Editing a nanobody against a DUF5615 family PIN-like protein

The target was a DUF5615 family PIN-like protein from Bacteroidota.

Target sequence: MPILFDQNISYRVLNLISTEFPDATHVRLIGLTDFNDYQIFMHARREDFEAIVTLDEDFSLLQLEHKAPPKIIWLRTGNCSTAILAQILLDNADLIRQFLNDETFDCLEIFK

Starting nanobody, numbered sequentially: QVQLVESGGGVVQAGGSLRLSCAASGSNFRIYDSAWYRQAPGNVRRLVAAIRGNDSNPNYEDSVRGRFTISRDNAENTVSLQMNSLKPEDTAIYYCNVLMSKNYLRRLILSWGQGTQVTVSS

Backbone model:
Amino acid sequence: MPILFDQNISYRVLNLISTEFPDATHVRLIGLTDFNDYQIFMHARREDFEAIVTLDEDFSLLQLEHKAPPKIIWLRTGNCSTAILAQILLDNADLIRQFLNDETFDCLEIFK
Amino acid sequence: QVQLVESGGGVVQAGGSLRLSCAASGSNFRIYDSAWYRQAPGNVRRLVAAIRGNDSNPNYEDSVRGRFTISRDNAENTVSLQMNSLKPEDTAIYYCNVLMSKNYLRRLILSWGQGTQVTVSS
Repeated sequence: MPILFDQNISYRVLNLISTEFPDATHVRLIGLTDFNDYQIFMHARREDFEAIVTLDEDFSLLQLEHKAPPKIIWLRTGNCSTAILAQILLDNADLIRQFLNDETFDCLEIFK
Repeated sequence: QVQLVESGGGVVQAGGSLRLSCAASGSNFRIYDSAWYRQAPGNVRRLVAAIRGNDSNPNYEDSVRGRFTISRDNAENTVSLQMNSLKPEDTAIYYCNVLMSKNYLRRLILSWGQGTQVTVSS
């Protein structure tokens, strides 16, 4: 089940994480660049995405209102390069997969 | 914002004891997974001890087994590492790593402490 990266993360992250997340995609690659956060959230639900990965709070607020799915992975890393974001995702790949399969939790916040 | 505060480090003679503590500040969450890592000069950060939320049996690096004890206090939101029979090779910066839960929001939060120095002299 794929994870969907929001537009505030560079789509170039996908090649850097492909060893652990080969099915991940990005809003730019599936034609959602003109969609607002609500439209992206509902698209992810409709198309059975497991989670949205984002740098901002807005998707967690949408999830509180509309419930999971999708889950939210909220990178609270501060200003950092795509390479650093990729390394954070790779370092936590097992935790992220456990979180995606867990039925108790719907949002994962990751601090640097 | 959740903050982790590490304490208990310092300088101690070989054979001595120290107790490291890692307290999570913030309301309405509890520690779910917890671990201590250490990093000696010129080396990568390595796992020392862990308690996982779904597995209450602690896991230890072989070199500290029997000497170190990891514990978790959910009432105080604290993870501790009791270090006995300290050796000079235990000298390192010790880091707390915590996965916290806010169950009412169905949320997990992963965070690292800033590190605390432990120096064991002969």

Every structure and outcome here was predicted, and none was measured.

The first design made the edit L108→P in the binder's CDR3. The leucine had rested against target F105, and its backbone had hydrogen-bonded to target C107 and E109. The complex was predicted to be far less stable, and no reliable binding pose emerged. Proline has no amide hydrogen to donate, so it probably broke the pairing with the target's strand. The starting nanobody remained the parent.

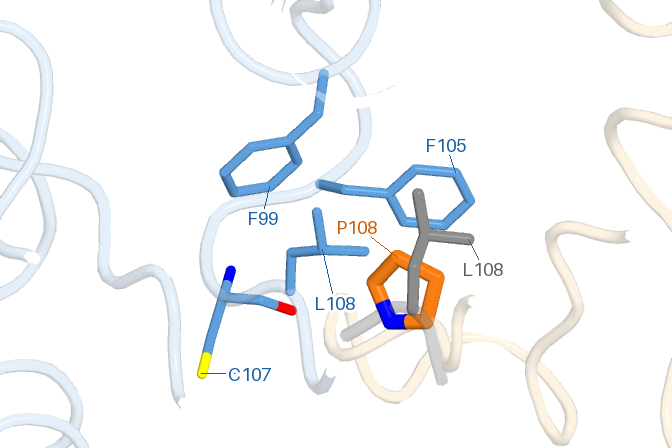
L108→P near target F99, F105, C107 and L108, with the old side chain gray, the new one orange and target residues blue. Here and below, any dashes link polar atoms that lie close in one sampled model; some don't hold up in repeat predictions, and the text doesn't count them.

The next design combined L108→R and L110→R. Binder L110 had touched target N92, L95 and I110 and formed backbone hydrogen bonds with E109 and F111, continuing the pairing made by binder L108. The binding outlook was strongly negative, and the binder could not be placed with confidence. Charged groups probably suited these largely nonpolar surroundings poorly, though neither edit was tested alone. The parent was kept.

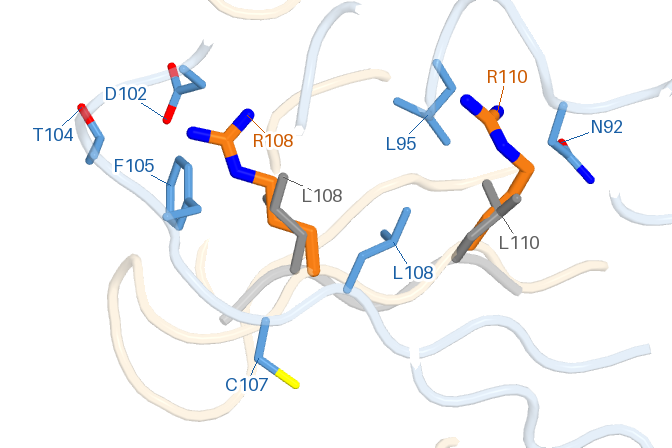
L108→R and L110→R overlaid on the parent's pose, near target N92, L95, F105 and L108.

The edit L99→Y replaced a CDR3 leucine that lay against target L95. Modelling suggested poorer binding. The tyrosine touched target L95 and L108 and hydrogen-bonded to the L95 backbone, so the added contacts did not explain the decline. Perhaps the rigid ring was an awkward fit beside the target's helix. The edit was dropped.

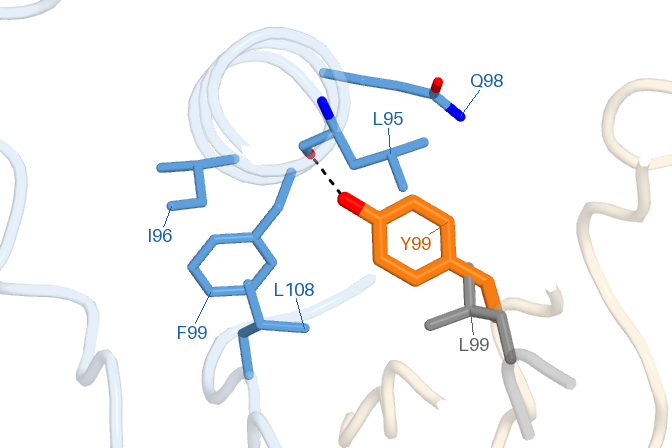
L99→Y near target L95, Q98, F99 and L108.

Another design paired L108→W with L110→K, changing the binder leucines that met target F105 and L95, respectively. Introducing them greatly decreased the predicted affinity and left no dependable pose. The tryptophan may have been too large, or the lysine too costly to shield from water. Neither was retained.

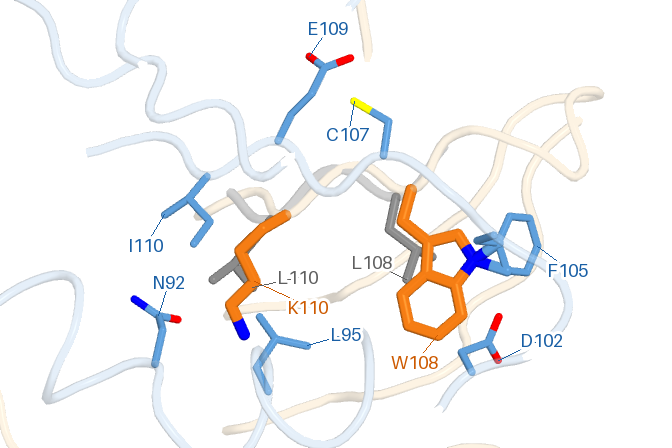
L108→W and L110→K near target N92, L95, F105 and I110.

Next came R106→Y with L108→N. Besides the leucine's contact with target F105, this altered a well-connected CDR3 arginine. Binder R106 had lain along target T104 and D106, formed a salt bridge with D106, and hydrogen-bonded to the backbone of E103, T104, D106 and C107. With both edits applied, binding was predicted to be greatly reduced, and the pose was uncertain. Losing a charge pair and a nonpolar contact together was a plausible cause. The parent stood.

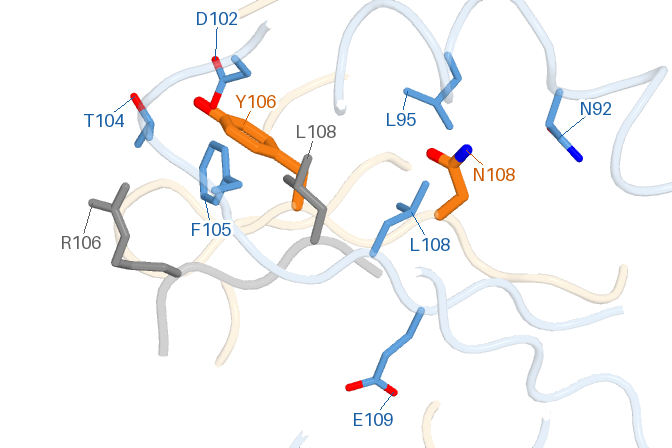
R106→Y and L108→N overlaid on the parent's pose, near target T104, F105, L108 and E109.

The following design joined L108→F to I109→K. The binder's leucine had touched target F105, and its isoleucine target E109 and F111. Engagement with the target was expected to remain about steady. The phenylalanine kept the backbone bonds and contacted target F99, F105 and L108, a nonpolar cluster suited to an aromatic ring. The lysine still touched E109 and F111 but approached the like charge of target R76. Both edits may have been neutral, or a gain may have offset a loss. Neither was carried forward.

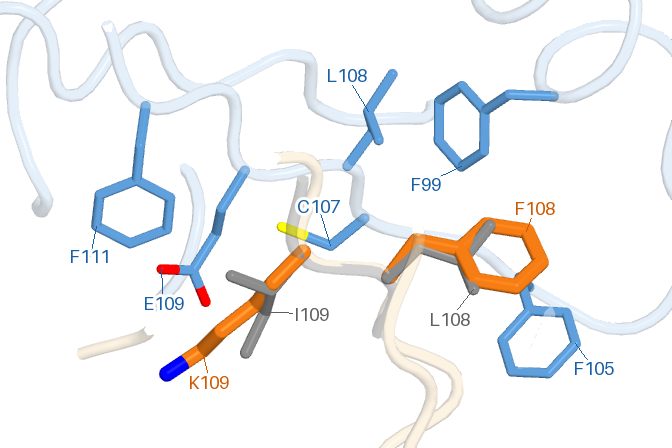
L108→F and I109→K near target F99, F105, E109 and F111.

The edit S101→Y enlarged a CDR3 residue that touched target F105. The modelled complex was about as stable as before. Tyrosine also met F105, while binder N103 lost contact with it, so one contact may simply have substituted for another. The parent kept its serine.

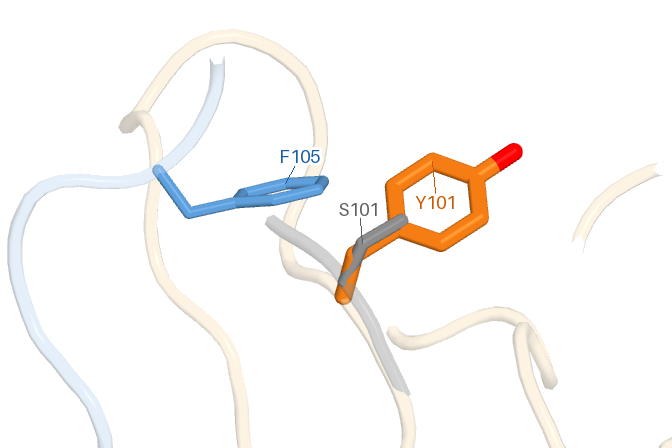
S101→Y beside target F105.

The pair R106→E and L110→K changed the binder's salt-bridge partner for target D106 and the leucine against target L95 and I110. The binding outlook was very unfavorable, with no trustworthy pose. Glutamate would be expected to repel D106, and lysine would put a charge on a nonpolar patch. Either could have been responsible, and both were discarded.

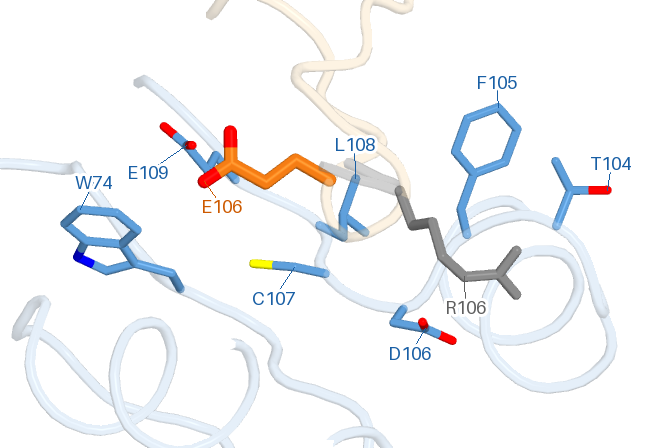
R106→E overlaid on the parent's pose, near target T104, F105, D106 and C107.

The edit L99→Q returned to the binder leucine beside target L95. The calculation suggested better binding. Glutamine only grazed target L95 and L108, so the contacts offered no clear explanation. Its slim, flexible side chain may have been easier to accommodate than tyrosine's ring. This design became the parent.

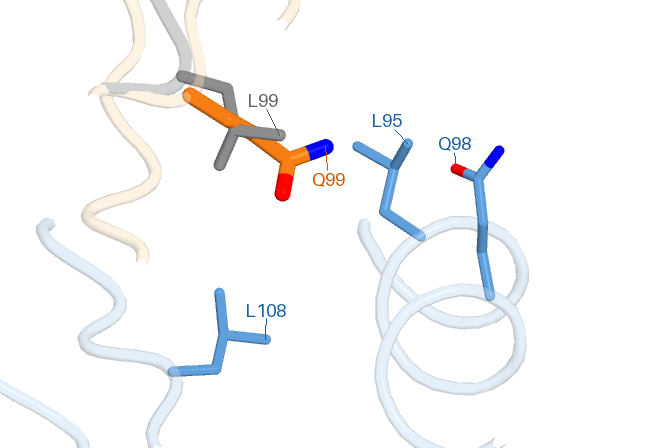
L99→Q near target L95, Q98 and L108.

In CDR1, Y32→I replaced a tyrosine that leaned on target F105. Introducing it decreased the predicted affinity. Isoleucine still touched F105, binder V2 gained contact with target F111, and binder L108 reached target F99 and L108. These additions did not account for the loss, although a short, branched side chain may have covered F105 less well than the ring. Tyrosine stayed in the parent.

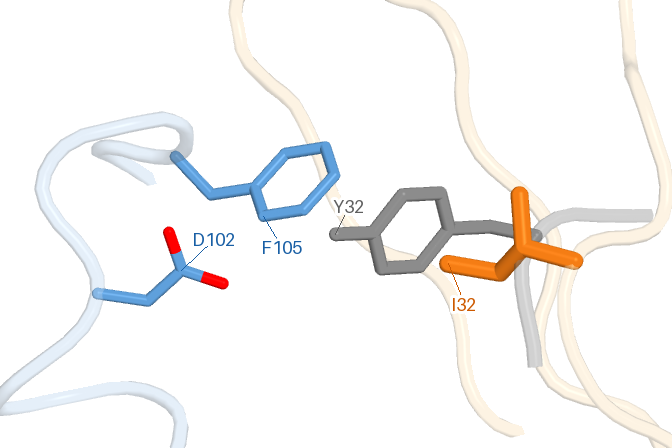
Y32→I near target D102 and F105.

Another design combined D33→E in CDR1 with I109→M. The aspartate had just brushed target Q98, and the isoleucine had lain against target E109 and F111. With these applied, predicted binding was roughly maintained. The glutamate found no lasting partner, while methionine kept the isoleucine's contacts, suggesting a tolerant position. Binder R45 gained a salt bridge with target D91, and binder L110 traded contact with target N92 for I110. The parent was unchanged.

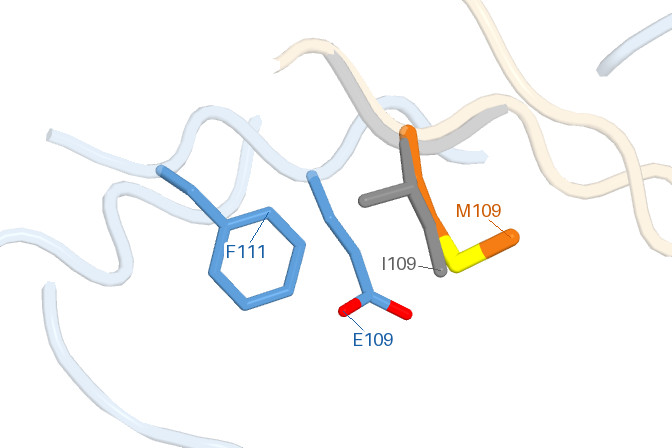
I109→M beside target E109 and F111.

The edit Y32→N put a small polar residue in place of the binder's ring against target F105. This variant's engagement with the target was predicted to fade. Asparagine scarcely reached F105, and binder R106 lost its hydrogen bond to the target T104 backbone, although binder L108 gained contact with target L108. As with isoleucine, a shorter side chain seemed to serve less well here. The edit was set aside.

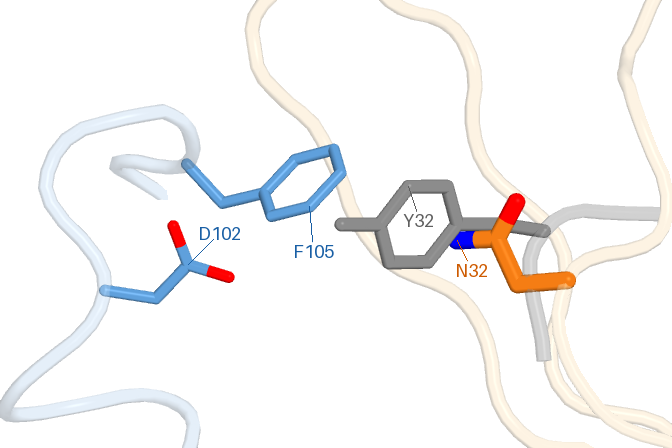
Y32→N near target D102 and F105.

The next design paired Y32→R with K102→S in CDR3. The tyrosine had touched target F105, whereas the lysine had no consistent partner. The complex was predicted to be more stable. Arginine lay against F105, perhaps because its long chain and flat end can cover a ring, and the serine lightly touched F105 too. Binder L108 and S111 gained contacts with target L108 and F111, respectively, while binder L110 and W112 lost their interactions with target N92. Neither edit could be credited alone, and both entered the new parent.

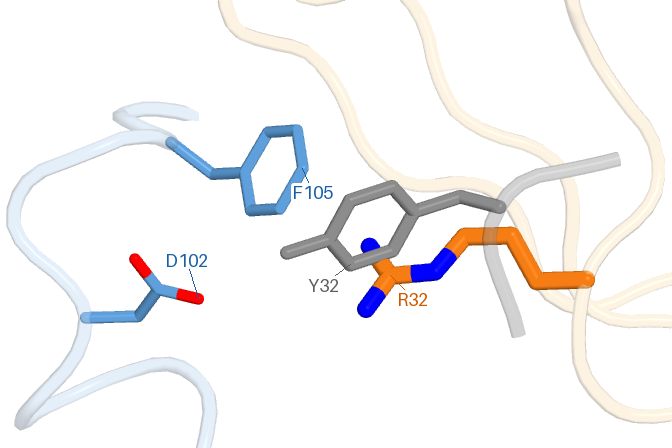
Y32→R near target D102 and F105.

The single edit R106→L changed the binder arginine that paired with target D106 and bonded to the E103 and T104 backbone. The binding outlook was negative. Leucine still touched D106 and kept the main-chain bonds to D106 and C107, but the salt bridge and the bonds to E103 and T104 disappeared. Binder R32 also left target F105. The arginine's charged, hydrogen-donating tip therefore seemed to matter, and the parent retained it.

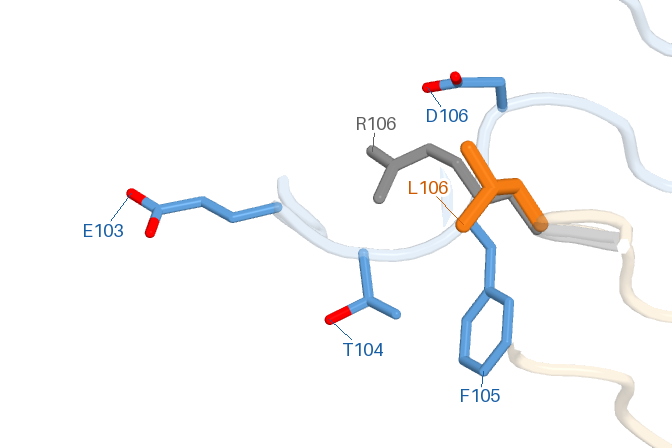
R106→L near target E103, T104, F105 and D106.

Another design combined S34→G in CDR1 with Q99→L, restoring the original leucine. The serine had no regular target contact, and the glutamine had only skimmed target L95. Modelling suggested better binding. Leucine again rested on L95, glycine made no persistent contact, and binder R32 lost touch with target F105. Since glutamine had earlier outperformed leucine, the preference at position 99 apparently depended on its surroundings. Glycine might have made room or changed the loop's shape, but it was never tested alone. This design became the parent.

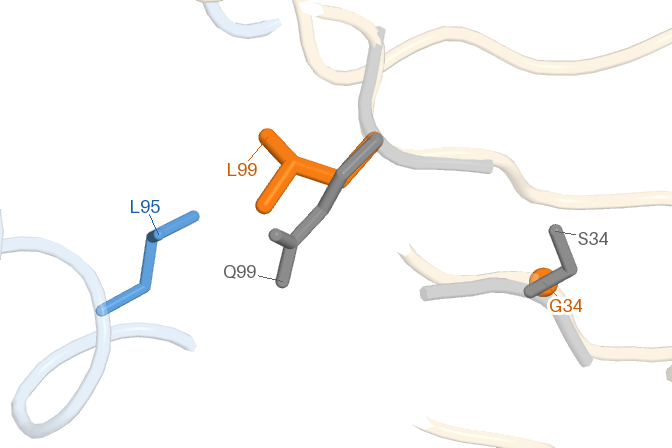
Q99→L and S34→G, with target L95.

The pair S102→Y and L108→A changed a binder serine that grazed target F105 and the leucine that now contacted target F99, F105 and L108. Introducing them sharply decreased the predicted affinity. Alanine kept the backbone bonds and the F105 contact but missed target F99 and L108, while tyrosine only brushed target E109. Elsewhere, binder R32 and L99 gained contact with F105 and binder L110 with N92, but binder R106 lost its T104 hydrogen bond, I109 left E109, and S111 left F111. An underfilled nonpolar cluster was a likely cause, though the tyrosine may have contributed. The parent was kept.

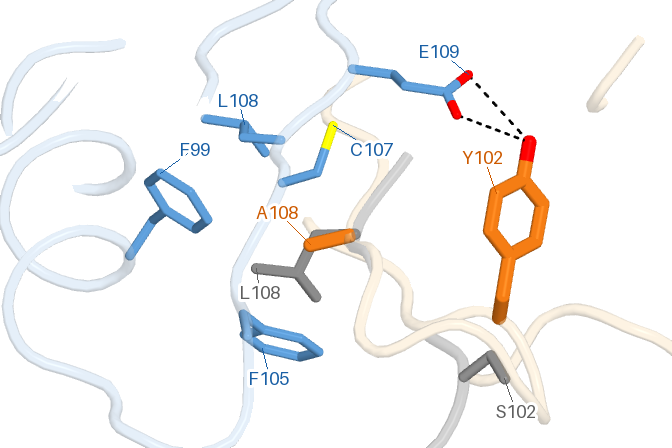
S102→Y and L108→A near target F99, F105, L108 and E109.

The best design overall carried Y32→R, S34→G and K102→S, with position 99 back at leucine. It was predicted to bind far better than the starting nanobody, with a confidently modelled interface.

Final sequence: QVQLVESGGGVVQAGGSLRLSCAASGSNFRIRDGAWYRQAPGNVRRLVAAIRGNDSNPNYEDSVRGRFTISRDNAENTVSLQMNSLKPEDTAIYYCNVLMSSNYLRRLILSWGQGTQVTVSS

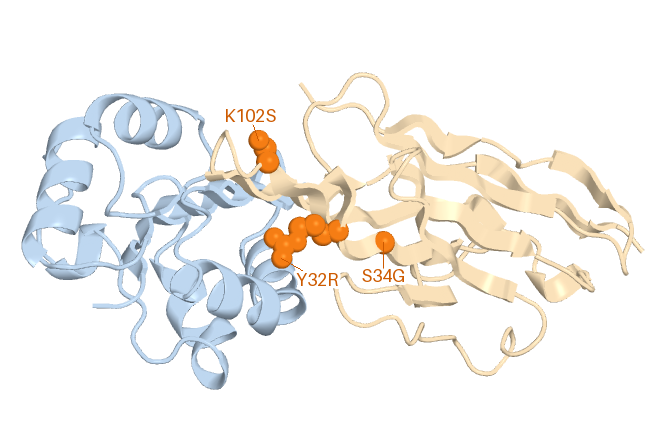
The whole final complex, with the target pale blue, the binder pale orange and the side chains that differ from the start as orange spheres.

For this target, the predictions favored a CDR3 whose positions 106, 108 and 110 paired backbone to backbone with the target's D106 to F111 stretch. They favored arginine at binder 106 for target D106 and the adjoining loop, and binder R107, never varied, supplied another salt bridge to target E109. Binder 108 did best with a substantial nonpolar side chain against target F99, F105 and L108, with leucine retained and phenylalanine tolerated in a paired edit. Leucine at binder 110 suited target L95 and I110.

Around this core, the predictions allowed more variety at binder 101 and 109. They favored leucine or glutamine at 99, depending on context, and a long side chain at 32, although the best design's arginine no longer held target F105. Serine at 102 and glycine at 34 were favored only alongside their partner edits. The predictions argued against proline at 108, leucine at 106, tyrosine at 99, and isoleucine or asparagine at 32. On the evidence of paired edits only, they also disfavored a positive charge at 110, glutamate or tyrosine at 106, and tiny, polar, charged or very bulky residues at 108.